# Substitutions in a minibinder against a bacterial lysozyme

Target, a bacterial lysozyme: MMIMIEQLQSHEGFKSDFFFRHFSSQVIGYGRKASNRTFSSVELLMLGREDFNDKPMTKEEAEMLLVNDVKAIIALLEVRIPWYKLSPARKATCVNMSYSIGVDKFLNQTALIDALNDGDYLQAAAELLNTRWADTVGTRAEDLALQLNSGSWQ

Starting minibinder: MSRRSRRSSKSDEREEILLAQAERLLSRYARRFLRDRRERDDDDDDRRSSRDRRRDRRKELRRNIRVMIRYIRFIIRIAEQHFRDDDDDDDDRR

Predicted starting complex, target first:
Amino acid sequence: MMIMIEQLQSHEGFKSDFFFRHFSSQVIGYGRKASNRTFSSVELLMLGREDFNDKPMTKEEAEMLLVNDVKAIIALLEVRIPWYKLSPARKATCVNMSYSIGVDKFLNQTALIDALNDGDYLQAAAELLNTRWADTVGTRAEDLALQLNSGSWQ
Amino acid sequence: MSRRSRRSSKSDEREEILLAQAERLLSRYARRFLRDRRERDDDDDDRRSSRDRRRDRRKELRRNIRVMIRYIRFIIRIAEQHFRDDDDDDDDRR
Repeated sequence: MMIMIEQLQSHEGFKSDFFFRHFSSQVIGYGRKASNRTFSSVELLMLGREDFNDKPMTKEEAEMLLVNDVKAIIALLEVRIPWYKLSPARKATCVNMSYSIGVDKFLNQTALIDALNDGDYLQAAAELLNTRWADTVGTRAEDLALQLNSGSWQ
Repeated sequence: MSRRSRRSSKSDEREEILLAQAERLLSRYARRFLRDRRERDDDDDDRRSSRDRRRDRRKELRRNIRVMIRYIRFIIRIAEQHFRDDDDDDDDRR
């Protein structure tokens, strides 16, 4: 969990305020996409806040949200991929990509998922490198492909 | 005193595995690239202009080249890690 979270923090970076990049793309904290600039009631209660309009998000608050988002992703992946056969580094690769593009889009990478089910991690890394996501994120995908193939932290 | 062949055989085996992995990745990707180009020509039939089909083929070719370069970088990094691990064991070979 700790190394997995640290990788995401490094890849996503930290924003203390809502950051406008494009019309439909806002982020806060560690790359957390915030559609319509809202948080759920559960999230606001967890942080002890009504909103983030007046006080910037702290790194500690951003980490709490990230950890909870990751726990939700893990819960979904545990029953959809061969989670318990994966090394911690391979688990982290799947979580990292799922955080970036969403669990549903990750699971729709059919050739990647088939390779994971086969335990063919060289093929899984190849399919990760063949994704449109890899076109967008560059070296992040190359580092994670190496991690996925080796099963060791990169 | 001159018992050197056994460790060389294990190193040769690891290198053969690495070369097979590289060959497998590059060969699979080359076949996929050629197959995808052929299938797009067949699928882009009666509703699209020749200019649109040529533009789409060029975009796909550029993307395939980028993915191939990404594959080459990946293979190089696997090889570098293999030789780094092999160097860590070197003190026992001599």

All structures and outcomes here come from a structural model, and are plausible predictions that no measurement has verified.

## Contacts around target N130, R132 and D135

Trial 1 made E60D and R63P in helix 2 of the starting design, the initial reference. Binder E60 formed a salt bridge with target R132, while R63 lay against R132, paired with D135 and hydrogen-bonded to the N130 backbone. Computed binding went down. Neither new residue held a steady contact, and proline may also have strained the helix.

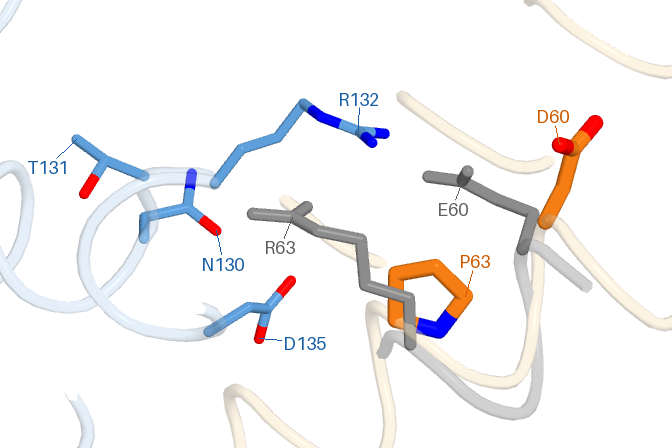
R63P and E60D near target N130, R132 and D135, with old side chains in gray, new ones in orange and target residues in blue. The close-ups each come from a single predicted structure, whose polar contacts are dashed; a bond that most other predictions lack is treated as absent in the text.

Trial 2 combined R63K with R28K in helix 1, where binder R28 touched target Q123 and paired with E127. The design came out behind in the prediction. K28 kept both contacts but K63 kept none, suggesting that positive charge alone was insufficient at position 63.

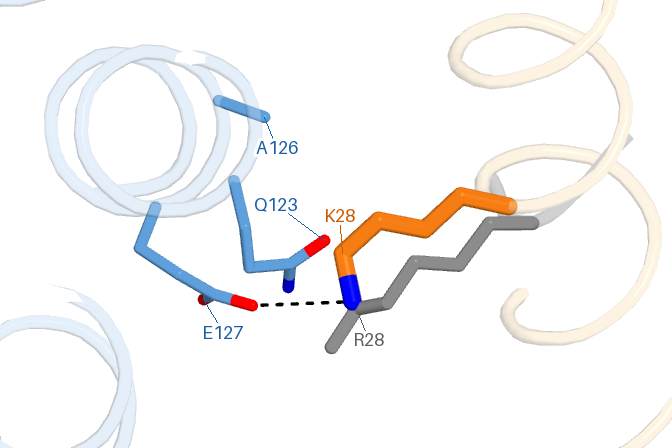
R28K beside target Q123, A126 and E127.

Trial 3 introduced V67A and R70Q. Binder V67 rested on target N130, while R70 paired with D135, hydrogen-bonded to the L129 backbone and lay across L129, A134 and E142. Computed binding fell sharply. The model could not place the binder reliably, so the cost of each shortened side chain remained unknown.

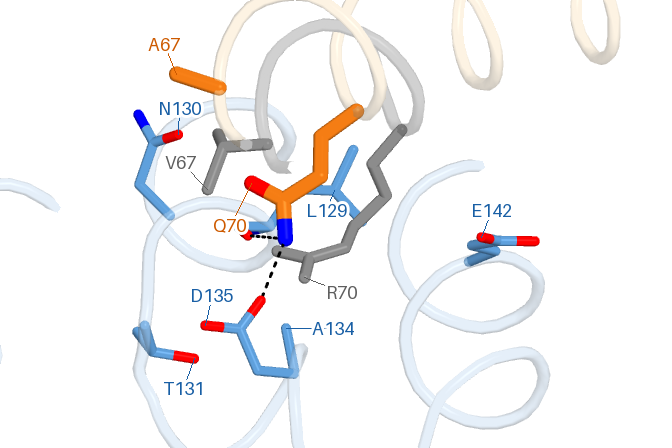
R70Q and V67A with target L129, N130, D135 and E142.

Trial 4 paired R63L, at the binder's contact with target N130, R132 and D135, with I78Y, whose isoleucine only grazed target L146 and N149. The pair was predicted to be very damaging. No dependable arrangement emerged, though lost polar bonds at 63 or crowding at 78 could have been responsible.

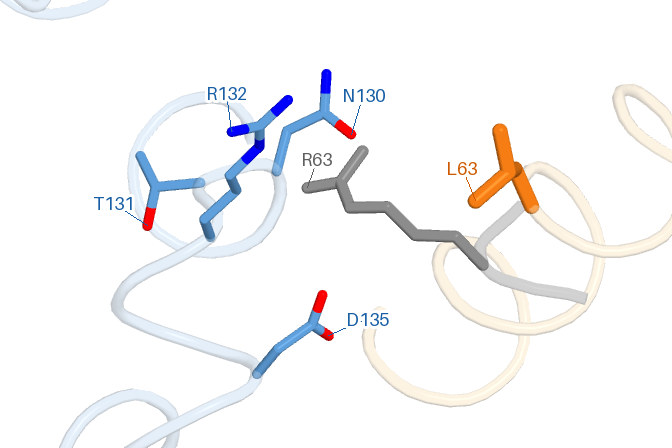
R63L with target N130, T131, R132 and D135.

Trial 5 made R28Y and R63H, replacing the arginines paired with target E127 and D135. Computed binding went up, and this design became the reference. Y28 lay against target Q123, A126 and E127 and hydrogen-bonded to E127. H63 touched target R132 and hydrogen-bonded to D135 and the N130 backbone. Binder R70 also gained a hydrogen bond to the target T131 backbone, and binder Y71 one to N130. Broader packing at 28 and less repulsion from R132 may both have helped.

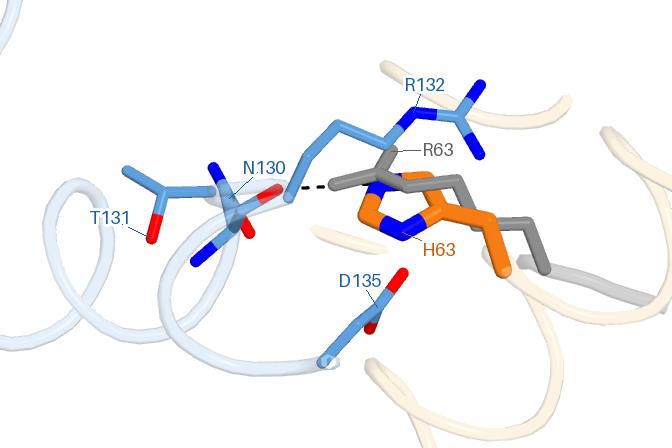
R63H beside target N130, T131, R132 and D135.

## The central face, along target L122 to N130 and toward E142

Trial 6 tested L25R and Q81E. Binder L25 sat against target L122 and A126, while Q81 only brushed Q154. The design was far less likely to bind, by the model. Both new residues made only glancing contacts, and binder R24 lost its hold on target D120 and L122. A long, charged side chain probably suited the nonpolar patch poorly, although Q81E may have contributed.

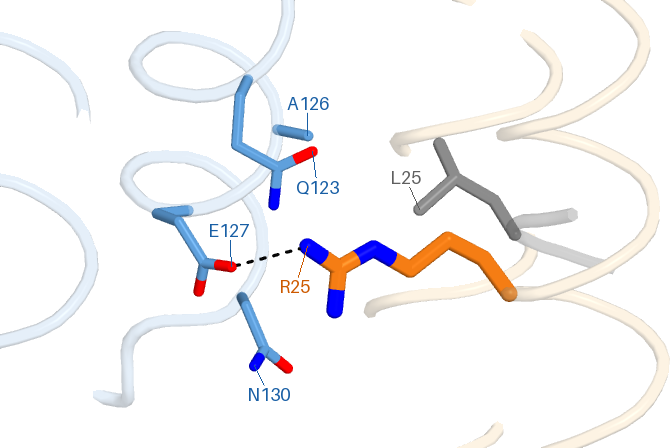
L25R near target Q123, A126, E127 and N130, with the old binder laid onto the new pose.

Trial 7 made R32M and R70L. Binder R32 touched target N130, and R70 bonded to D135 and the backbones of L129 and T131. The result was computed to be strongly unfavorable. M32 still met N130, but L70 kept only packing against L129 and E142. Leucine's inability to make arginine's polar bonds was the likely cause.

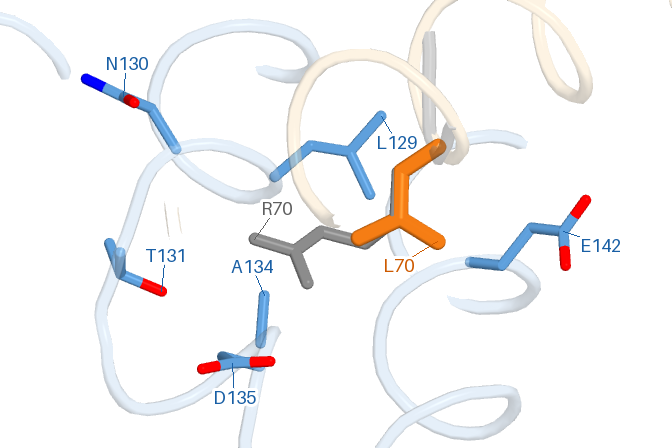
R70L among target L129, T131, D135 and E142.

Trial 8 combined R32N with Y71F. Both old residues touched target N130, and Y71 also covered A126 and L129 and hydrogen-bonded to N130 and the A126 backbone. The pair was predicted to be tolerated, without displacing the reference. N32 hardly reached N130, while F71 still covered A126 and L129. A new hydrogen bond from binder Y28 to N130 may have compensated for the missing hydroxyl.

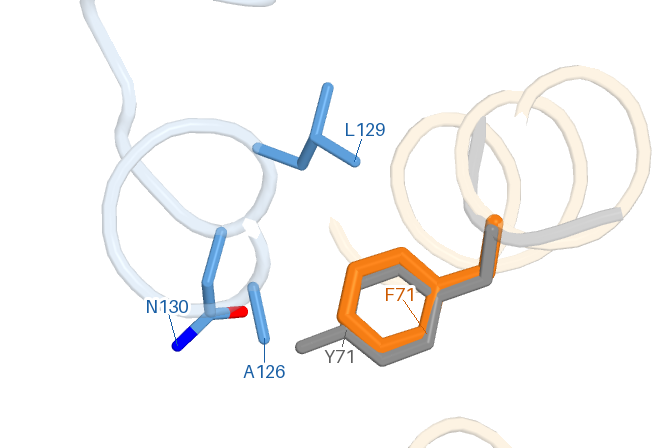
Y71F beside target A126, L129 and N130.

Trial 9 introduced H63F and R73I. Binder H63 hydrogen-bonded to target N130 and D135, and R73 paired with E142. Computed binding stayed about level, and the reference was kept. F63 lay against target T131, R132 and D135, while I73 scarcely met E142. Ring packing may have offset the lost polar bonds.

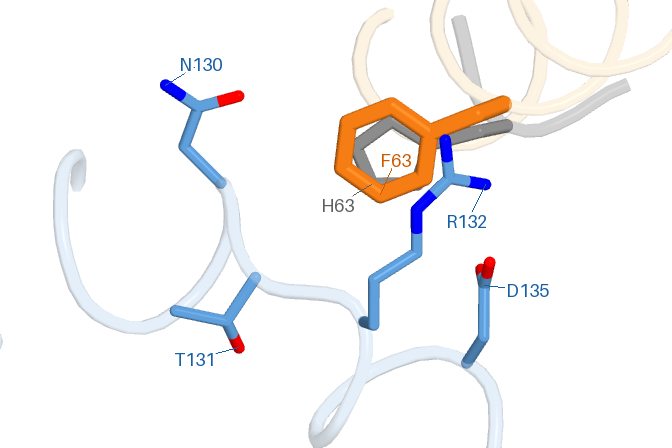
H63F near target N130, T131, R132 and D135.

Trial 10 made L25A and R32K, at the binder's contacts with target L122 and A126 and with N130, respectively. The prediction put it behind the reference. K32 still touched N130, but A25 had almost no contact with L122, and binder R70 and Y71 each lost a hydrogen bond. Alanine was probably too small for the patch.

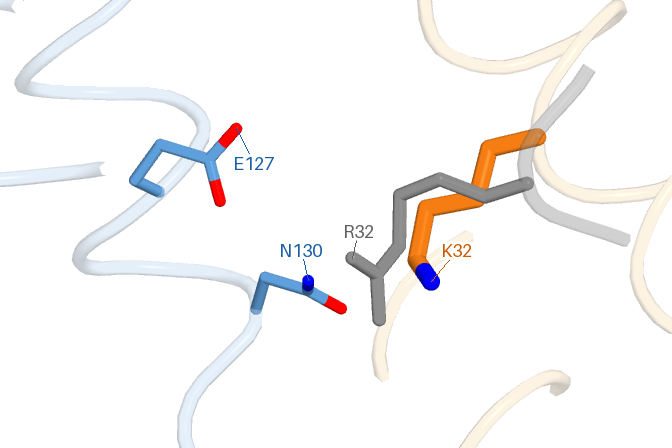
R32K with target E127 and N130.

Trial 11 paired Y28R with Y71F, replacing the tyrosines that together covered target Q123, A126, E127, L129 and N130. Computed binding dropped. F71 packed as in trial 8, but R28 merely grazed N130. Since Y71F had been tolerated alongside R32N, the loss of Y28 was the likelier cause.

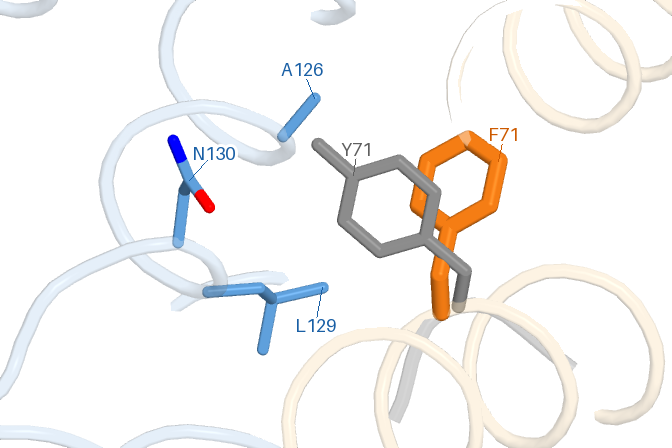
Y71F with target A126, L129 and N130.

## Target D120 and the nonpolar patch around L122 and L146

Trial 12 tested R24V and F74M. Binder R24 paired with target D120 and touched L122, while F74 nestled among L122, A125, L129, A145, L146 and N149. The substitutions were predicted to be damaging. V24 retained only L122, and M74 only A125, L129 and A145. Either the lost salt bridge or the less completely filled patch could explain this.

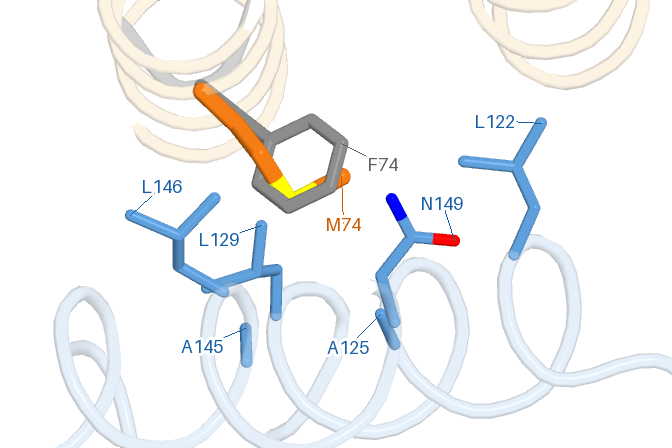
F74M among target L122, A125, L129, A145, L146 and N149.

Trial 13 made R24N and E60D, shortening the binder's salt-bridge partners for target D120 and R132. By the model, binding became less likely. D60 kept its bridge this time, whereas N24 lost D120 and only skimmed L122, pointing to position 24 as the probable cause.

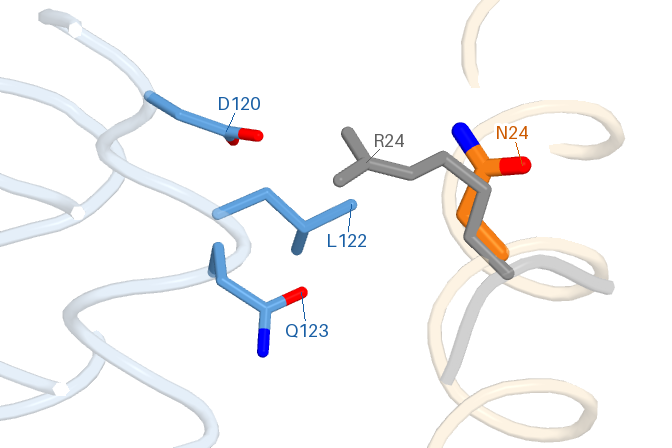
R24N beside target D120, L122 and Q123.

## Supporting positions and the flanks of the interface

Trial 14 introduced A22I and I76L, at binder positions with no steady target contact. The design came out ahead in the prediction and became the reference. Neither new residue engaged the target. Binder F33 replaced R32 against target N130, L25 lost its contact with target A126, and Y71 lost its hydrogen bond to that residue's backbone. These shifts did not explain the gain, though altered packing within the binder is possible.

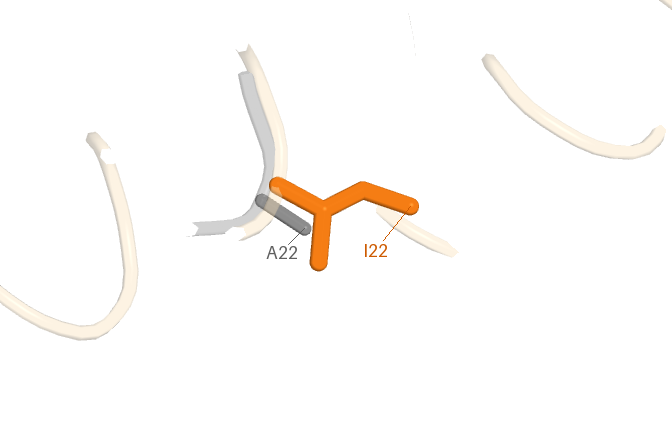
A22I, with no target residue near enough to be drawn.

Trial 15 made N64M in helix 2 and D92N in a loop, where neither old residue steadily met the target. Predicted binding was essentially unchanged, and neither substitution was retained. The new residues also stayed unengaged, which probably accounted for the lack of effect.

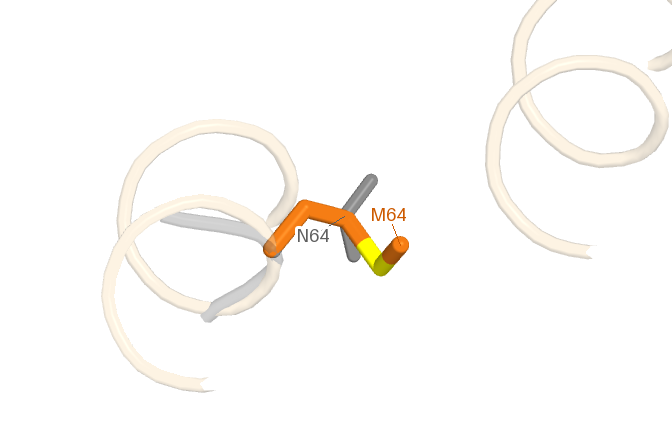
N64M, with no target residue close enough to show.

Trial 16 combined Q21N and K59D. Binder Q21 rested on target L122, and K59 just reached R132. The pair was computed to be neutral, so the reference stood. N21 kept L122 and D59 formed a salt bridge with R132, perhaps too exposed to water to add much.

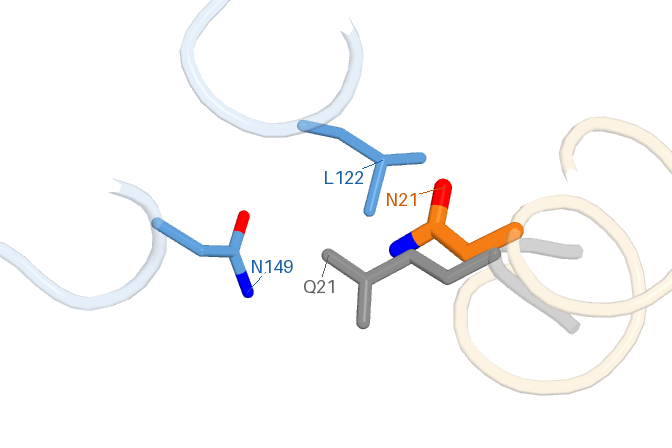
Q21N with target L122 and N149.

Trial 17 tested Y28H and H63F. Binder Y28 covered target Q123, A126 and E127, while H63 touched R132 and hydrogen-bonded to N130 and D135. Computed binding went down. H28 hydrogen-bonded to Q123 and E127 but packed only against A126, and binder F33 and F74 lost target N130 and L122, respectively. F63 sat as in trial 9, where it was tolerated, so the smaller ring at 28 was the likelier cause.

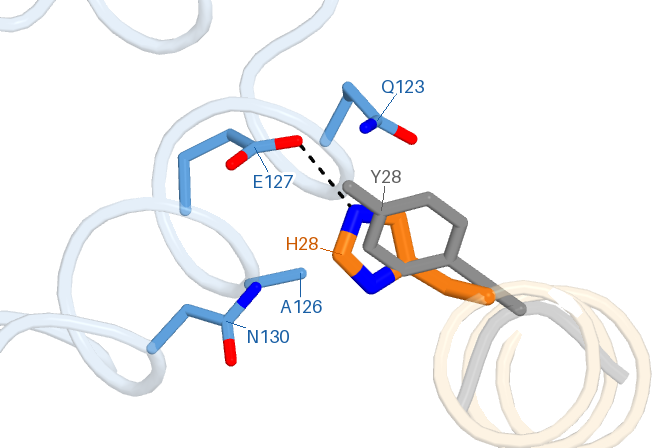
Y28H beside target Q123, A126, E127 and N130.

## The interface as a whole

The best design came from trial 14. It carried A22I, R28Y, R63H and I76L, and finished far ahead of the start in the prediction.

Final sequence: MSRRSRRSSKSDEREEILLAQIERLLSYYARRFLRDRRERDDDDDDRRSSRDRRRDRRKELRHNIRVMIRYIRFILRIAEQHFRDDDDDDDDRR

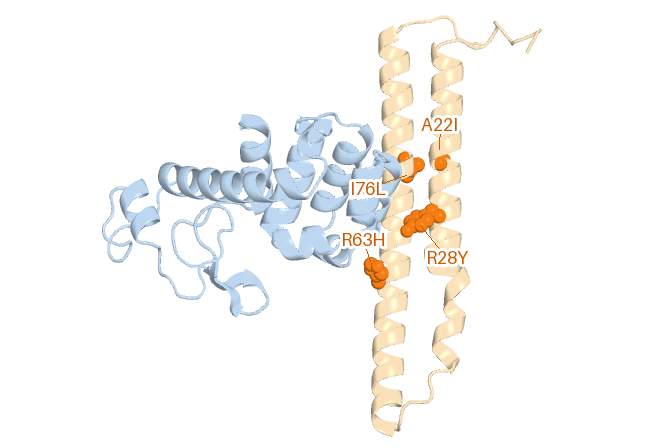
The whole final complex, with the target pale blue, the binder pale orange and side chains that differ from the start as orange spheres.

The predictions favored a nonpolar center: binder L25 on target L122, an aromatic ring at 71 over A126 and L129, and F74 in the patch extending to A145 and L146. Around it, they favored binder R70 bonding to target D135 and the nearby backbone, binder R24 pairing with D120, and tyrosine at 28 across Q123 to E127. Histidine suited position 63 beside target R132, and phenylalanine was tolerated there while Y28 remained. Binder I22 and L76 were favored together without steady target contact, while positions 21, 32, 59, 64, 73 and 92 accepted some change.

Designs fared worse in the model when they shortened R24 or R70, put alanine or arginine at 25, replaced Y28 or F74, or placed proline, lysine or leucine at 63. Every trial changed two residues, so these preferences for individual positions remain inferences.